The target was SsrA-binding protein from the Microgenomates group, a partner of tmRNA in the rescue of stalled bacterial ribosomes. Its site comprised several strands, neighboring loops and a short helix, and the starting design was a 71-residue minibinder. All structures and binding effects here were computed, and none is an experimental finding.

Target sequence: MQTLIENRRARAEYTIVETFEAGIVLSGPEVKMLRLKRGGLVGAHVRVMQDEAVLLNAQIPAYPYARQEEYDPKRTRKLLLHKHEILKLKQSQETKGSATIPLSIGISHGFMKVKVAIARGKKQYERREELKKRDLAREVERVTKKRMK

Starting binder, the first baseline: MSEDDYPPNTVPFYFPGEDFPYQIPAGPDVSPSMREAARQVLRAAGKTEEQIDAAMAAARERYRRYLEENQ

Backbone model:
Amino acid sequence: MQTLIENRRARAEYTIVETFEAGIVLSGPEVKMLRLKRGGLVGAHVRVMQDEAVLLNAQIPAYPYARQEEYDPKRTRKLLLHKHEILKLKQSQETKGSATIPLSIGISHGFMKVKVAIARGKKQYERREELKKRDLAREVERVTKKRMK
Amino acid sequence: MSEDDYPPNTVPFYFPGEDFPYQIPAGPDVSPSMREAARQVLRAAGKTEEQIDAAMAAARERYRRYLEENQ
Repeated sequence: MQTLIENRRARAEYTIVETFEAGIVLSGPEVKMLRLKRGGLVGAHVRVMQDEAVLLNAQIPAYPYARQEEYDPKRTRKLLLHKHEILKLKQSQETKGSATIPLSIGISHGFMKVKVAIARGKKQYERREELKKRDLAREVERVTKKRMK
Repeated sequence: MSEDDYPPNTVPFYFPGEDFPYQIPAGPDVSPSMREAARQVLRAAGKTEEQIDAAMAAARERYRRYLEENQ
């Protein structure tokens, strides 16, 4: 799979439990922007609504050289998954502490795909430990006082 | 018969003179809601209803041929 855009904060905020590849309904201008590696997945999530998966808050900028009436870069986009995958996502979104997030958008065998994950949010101390591995010390040292007094 | 590897895909479609494909849902179980969402994407891109009908029909036919070729 050739990755075009990634959710850059996913690994810092979540533990990935399971992943799926989804088809996505896109306009041609949106495909053009993704091929230019323009777009954002931070803060995006996936929900099942009436047995259909949708991608929410993903940003694909308007392509300036194409007609798109009243284009919303964060419009809701339909995803295509197998029925058994939809059921897993539906069950997951009813589970406390579970989230469904896009990890990446890319091309697989010539088709545009979204890598979707069932994920669990990291606890505060788990996130702090991950930050230590990446941007060590400074944040821990600056946060020397307790969470409460 | 058909197994779970039946891909839930959007199929690329190029309108004449354009160098970017639209990703159009295709398959026998594509819901009316999914079809309408795809049509609205095409309307927002300035396609006429005739162009949209043709693109949706081409996506269905391409999907049908894909299934026959991968049996």

## Trial 1

Phe20→Trp + Pro21→Glu was predicted to impair binding severely. Binder Phe20 had rested against target Gly28, Pro29, Lys32, Tyr63 and Ala66, and binder Pro21 against target Val31 and Arg35. The variant could not be placed reliably, so either added bulk or new charge may have been responsible.

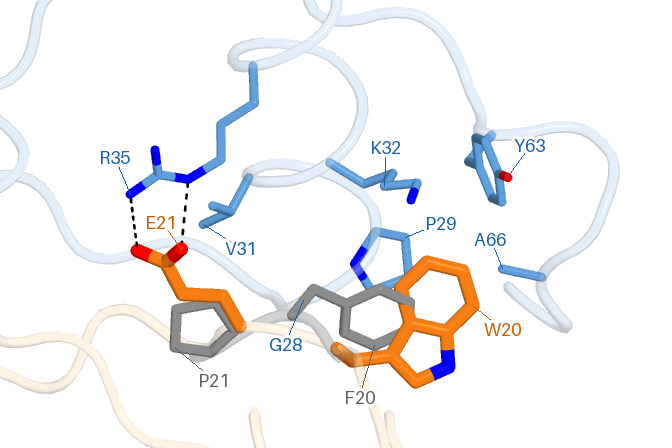
Phe20→Trp + Pro21→Glu near target Pro29, Lys32 and Arg35, with old side chains gray, new ones orange and target residues blue. Only one of the repeated predictions is pictured each time, with dashes for its possible hydrogen bonds; a bond that most other predictions lack is treated as absent in the text.

## Trial 2

Pro8→Ser + Val41→Leu was inferior by the score. Serine gave up most of proline's packing on target Leu80, Leu81 and His82, and binder Pro12 left target Phe111. These losses may have outweighed leucine's reach beyond target Ser27 to Val25, Leu26 and Arg75.

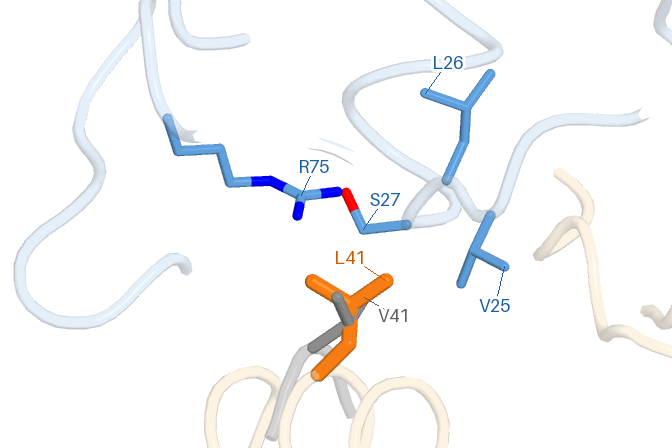
Val41→Leu beside target Val25, Leu26, Ser27 and Arg75.

## Trial 3

Tyr6→Thr + Phe20→Glu was expected to hurt greatly, and no dependable complex emerged. Binder Tyr6 had only grazed target His82, so exchanging the well-packed ring at position 20 for a carboxylate was the likelier cause.

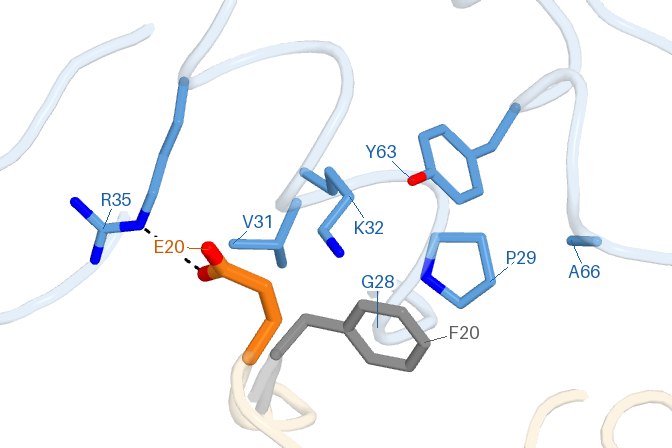
Phe20→Glu near target Pro29, Lys32 and Tyr63.

## Trial 4

Pro8→Ile + Asn9→Arg was predicted to improve binding and became the baseline. Isoleucine settled on target Phe111, while arginine took over the Leu80, Leu81 and His82 patch that proline had covered. In place of asparagine's hydrogen bond to target Lys113, arginine bonded to target His82 and the Glu21 backbone, and formed a salt bridge with Glu85. The rearranged loop plausibly benefited from combining packing with polar contacts, although neither edit was tested alone.

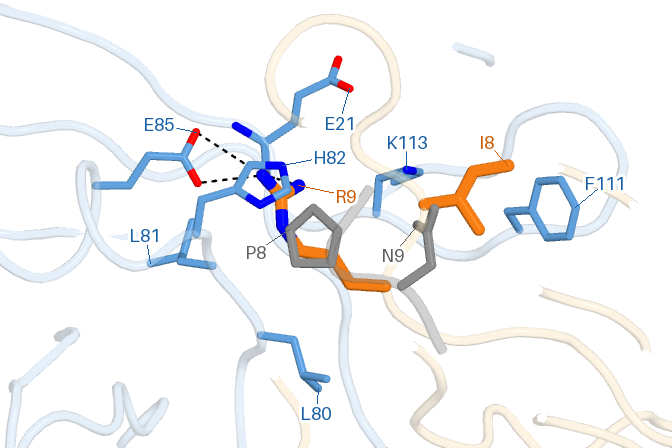
Pro8→Ile + Asn9→Arg among target Glu21, His82, Glu85 and Phe111.

## Trial 5

Alone, Val41→Leu was predicted to be harmless, and the baseline was kept. Leucine added target Val25 and Leu26 to valine's Ser27 contact without evident benefit. This pointed to serine as the problem in trial 2, though the baseline had since changed.

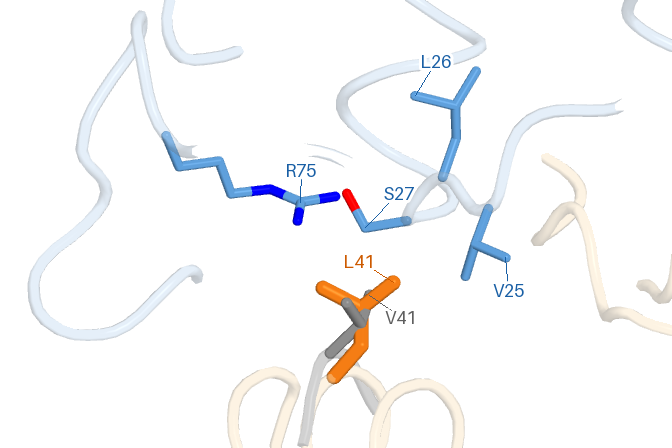
Val41→Leu next to target Val25, Leu26 and Ser27.

## Trial 6

Asp29→Pro was predicted to destabilize the complex sharply. The hydrogen bond to target His82 disappeared. Farther away, binder Asp19 lost its salt bridge with target Lys32, and binder Phe20 left target Tyr63 and Ala66. Proline's constrained backbone may have changed how the binder sat.

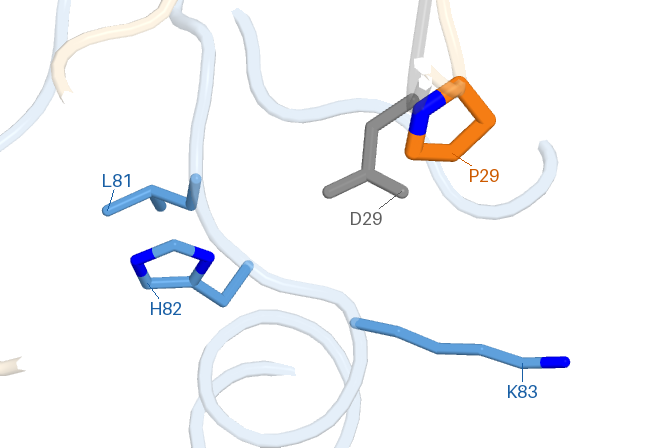
Asp29→Pro near target Leu81, His82 and Lys83.

## Trial 7

Phe20→Asp + Val41→Gln was far inferior by the score. Without a reliable placement, its contacts could not be read. A short, charged aspartate probably could not replace the ring against target Pro29 and Tyr63, but glutamine may also have contributed.

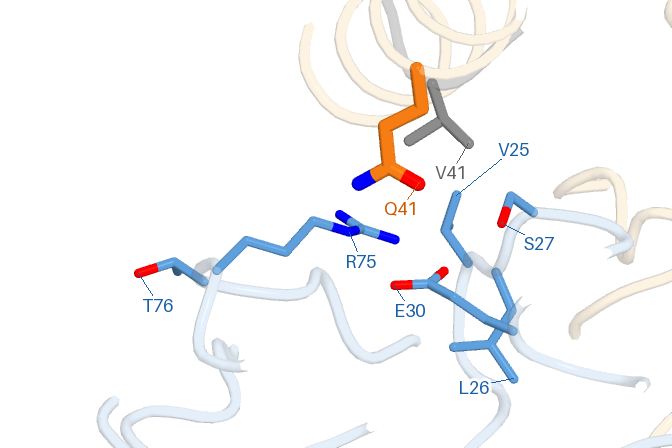
Val41→Gln near target Ser27, Glu30 and Arg75, with the variant overlaid on the baseline's pose.

## Trial 8

Gln23→Phe + Asp29→Tyr left predicted binding about unchanged and was not retained. Phenylalanine kept the backbone pairing with target Leu26 and packed against target Val31, Phe111 and Met112, but lacked glutamine's hydrogen bond to the Met112 backbone. Tyrosine made no lasting contact. Position 29's bond to target His82 and the salt bridge to target Lys32 were again lost, suggesting that those losses alone did not explain trial 6.

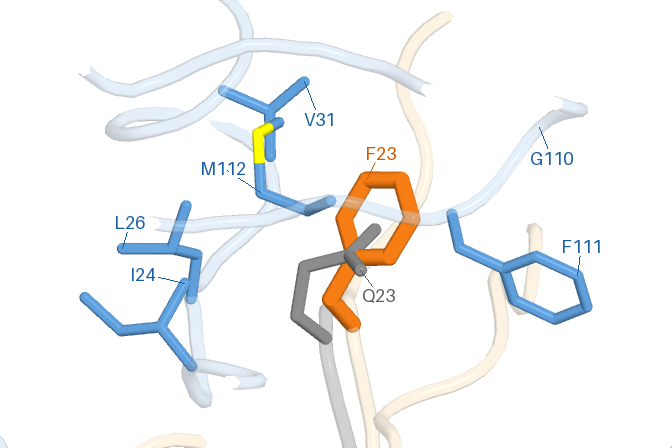
Gln23→Phe among target Leu26, Val31, Phe111 and Met112.

## Trial 9

Arg9→Leu + Met34→Ala was superior by the score, and both edits were carried forward. Leucine exchanged arginine's polar network for packing on target Phe111, with binder Ile8 now covering target Leu80, Leu81 and His82. Alanine largely withdrew from target Lys78 and Leu80, while binder Thr10 gained contact with that leucine. A better nonpolar fit of the loop may explain the gain, but the edits' contributions were not separated.

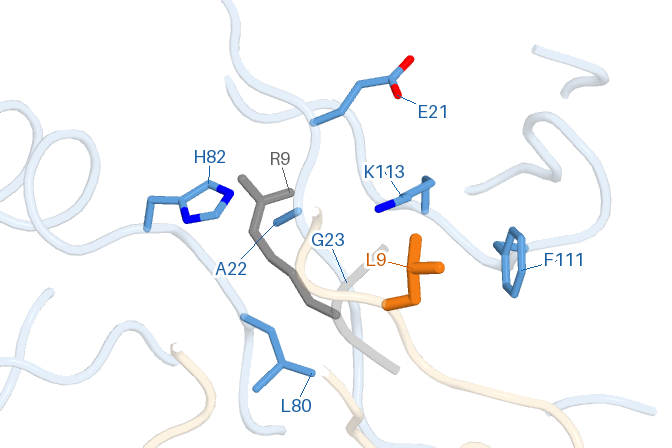
Arg9→Leu near target Glu21, His82 and Phe111.

## Trial 10

By itself, Phe20→Glu was predicted to be very harmful. Glutamate still touched target Gly28 and Lys32 but lost Pro29, Tyr63 and Ala66, and binder Tyr14 and Pro21 both parted from target Arg35. Despite the positive charges nearby, this surface appeared to need a broad ring more than an acid.

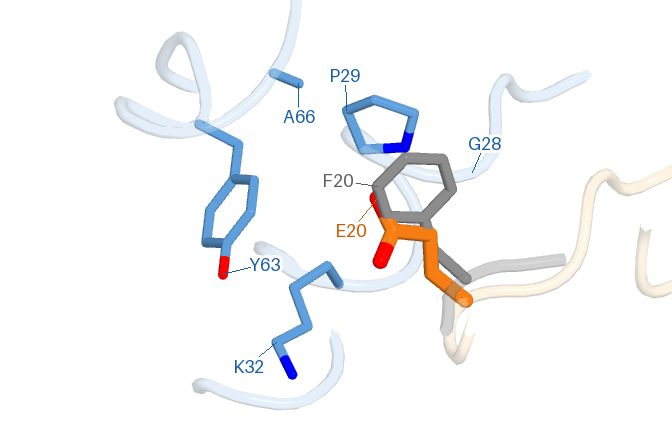
Phe20→Glu with target Gly28, Pro29, Lys32, Tyr63 and Ala66.

## Trial 11

Tyr6→Trp + Ser33→His was expected to hurt. Histidine stayed against target Glu52 but lost serine's hydrogen bond to target Lys78. Position 6, previously just brushing target His82, gained a backbone hydrogen bond to it. The lost serine bond was a possible cause, though tryptophan's bulk could not be excluded.

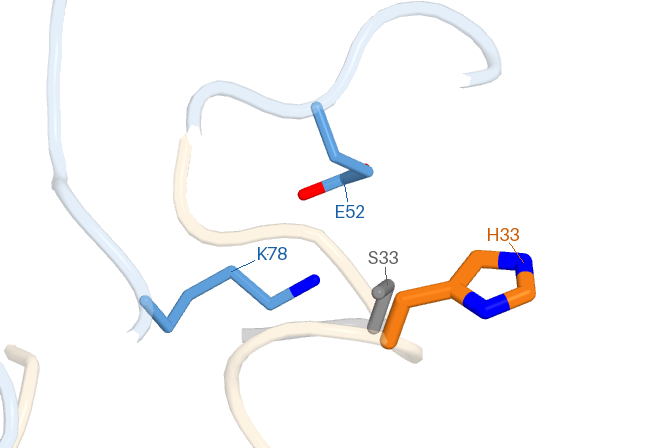
Ser33→His beside target Glu52 and Lys78.

## Trial 12

Val41→His was predicted to impair binding greatly. Histidine kept the contact with target Ser27, added Leu26 and hydrogen-bonded to Arg75. However, binder Gln23 lost its backbone pairing with target Leu26, and binder Tyr22 left target Ser27. Accommodating the rigid, polar ring may have pried the binder's strand away.

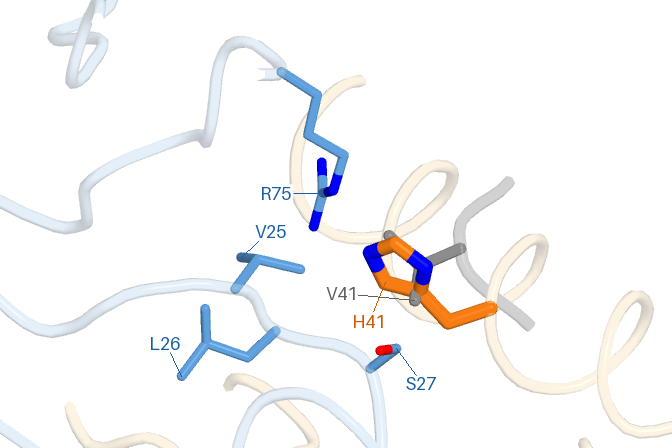
Val41→His near target Leu26, Ser27 and Arg75.

## Trial 13

With Leu9→Asp + Ala34→Tyr, the design was far inferior by the score. Aspartate remained on target Phe111 and added a salt bridge with Lys113. Where alanine had made little contact, tyrosine met target Glu52, Lys78, Leu79 and Leu80 and bonded to the Leu79 backbone. These gains did not explain the result; crowding or the cost of burying a charge might.

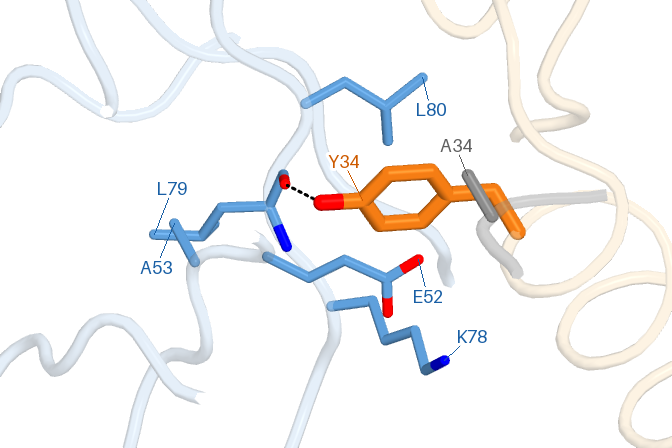
Ala34→Tyr among target Glu52, Lys78, Leu79 and Leu80.

## Trial 14

Leu9→Lys + Tyr66→Val was predicted to destabilize the complex. Lysine left target Phe111 for Leu80, Leu81 and His82, engaging the Glu21 backbone and Glu85 much as arginine had. Valine scarcely reached target Phe111, which tyrosine had packed against. Uncovering that nonpolar ring plausibly cost more than the polar contacts returned.

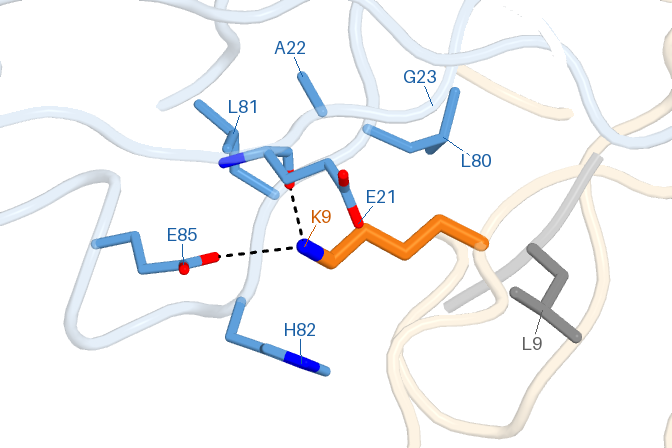
Leu9→Lys near target Glu21, His82 and Glu85.

## Trial 15

Thr10→Ile + Phe20→Met was expected to hurt badly and yielded no trustworthy arrangement. Threonine had lain against target Gly23, Ile24 and Leu80, and isoleucine removed its hydroxyl. Methionine, although nonpolar, lacks phenylalanine's flat face. Either change could have been responsible.

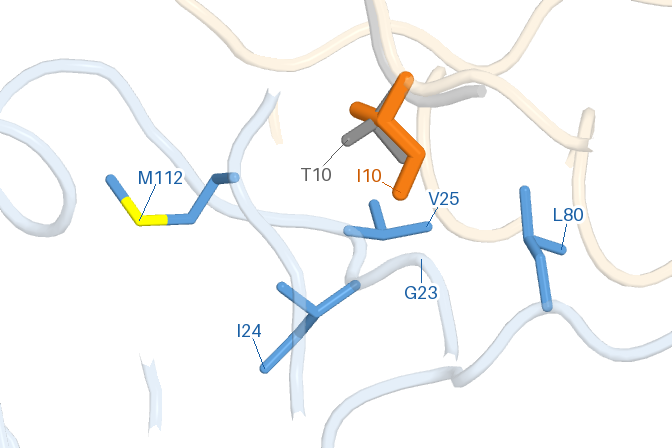
Thr10→Ile beside target Gly23, Ile24, Val25 and Leu80.

## Trial 16

Ile8→Met was predicted to stabilize the complex and became the baseline. Like isoleucine, methionine covered target Leu80, Leu81 and His82, with its backbone bonded to target Lys113; binder Thr10 lost its contact with target Gly23. The contacts offered no clear explanation, although an unbranched, flexible side chain may fit this patch more comfortably.

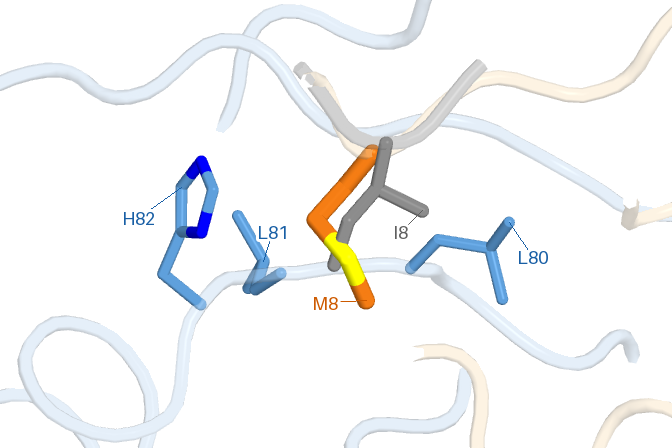
Ile8→Met against target Leu80, Leu81 and His82.

## Trial 17

Phe20→Tyr + Ala45→Trp was predicted to be roughly neutral and was not adopted. Tyrosine preserved phenylalanine's contacts, consistent with a preference for a six-membered aromatic ring. Whereas alanine had only grazed target Arg67, tryptophan bonded to target Ser27 and packed there and on Pro29, Ala66, Gln68 and Tyr71. Binder Gln23 lost its packing on target Met112, and the wider interface brought no evident net gain.

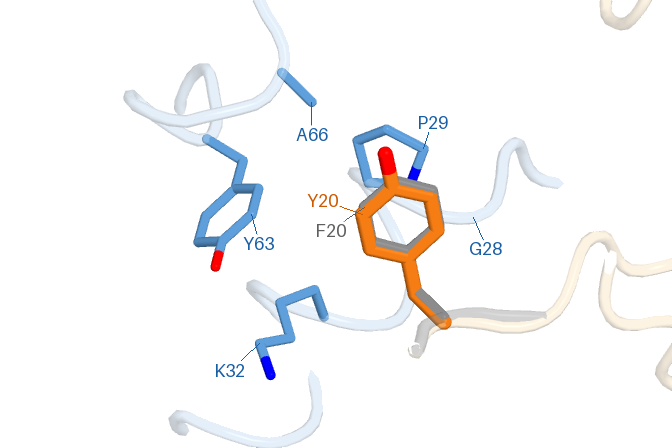
Phe20→Tyr among target Pro29, Lys32, Tyr63 and Ala66.

## The resulting design

The best design came from trial 16 and differed from the start by Pro8→Met + Asn9→Leu + Met34→Ala. It was far superior to the start by the score, and its interface was modelled with confidence.

Final sequence: MSEDDYPMLTVPFYFPGEDFPYQIPAGPDVSPSAREAARQVLRAAGKTEEQIDAAMAAARERYRRYLEENQ

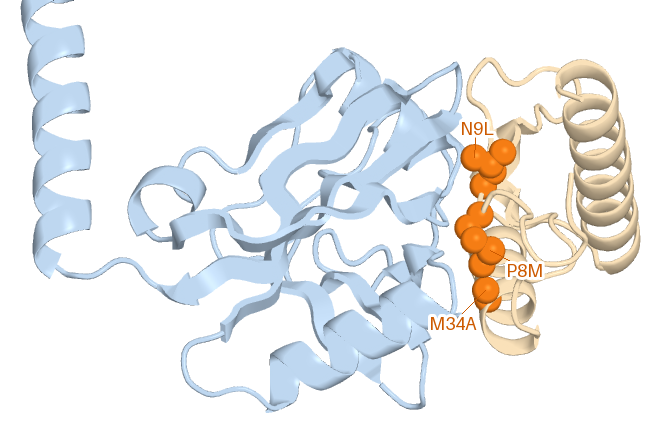
The final complex, with the target pale blue, the binder pale orange and side chains that differ from the start as orange spheres.

The predictions favored an aromatic ring at binder position 20, against the target surface around Pro29 and Tyr63. Phenylalanine served, and tyrosine was tolerated in a paired edit. They also favored nonpolar loop residues: methionine at position 8 on target Leu80, Leu81 and His82, and leucine at 9, which joined binder Pro12 and Tyr66 on target Phe111. The favored interface kept hydrogen bonds from binder Thr10 to the target Ile24 backbone and from binder Ser33 to target Lys78, along with backbone pairing between binder position 23 and target Leu26. Alanine at 34 and valine or leucine at 41 suited the binder's helix.

The predictions argued directly against glutamate at binder position 20, proline at 29 and histidine at 41. With less certainty, because the edits were paired, they disfavored tryptophan, aspartate or methionine at 20, a charge in place of leucine at 9, and rings at 33 or 34. Extra contacts alone were a poor guide to predicted binding, particularly when they came at the expense of backbone pairing.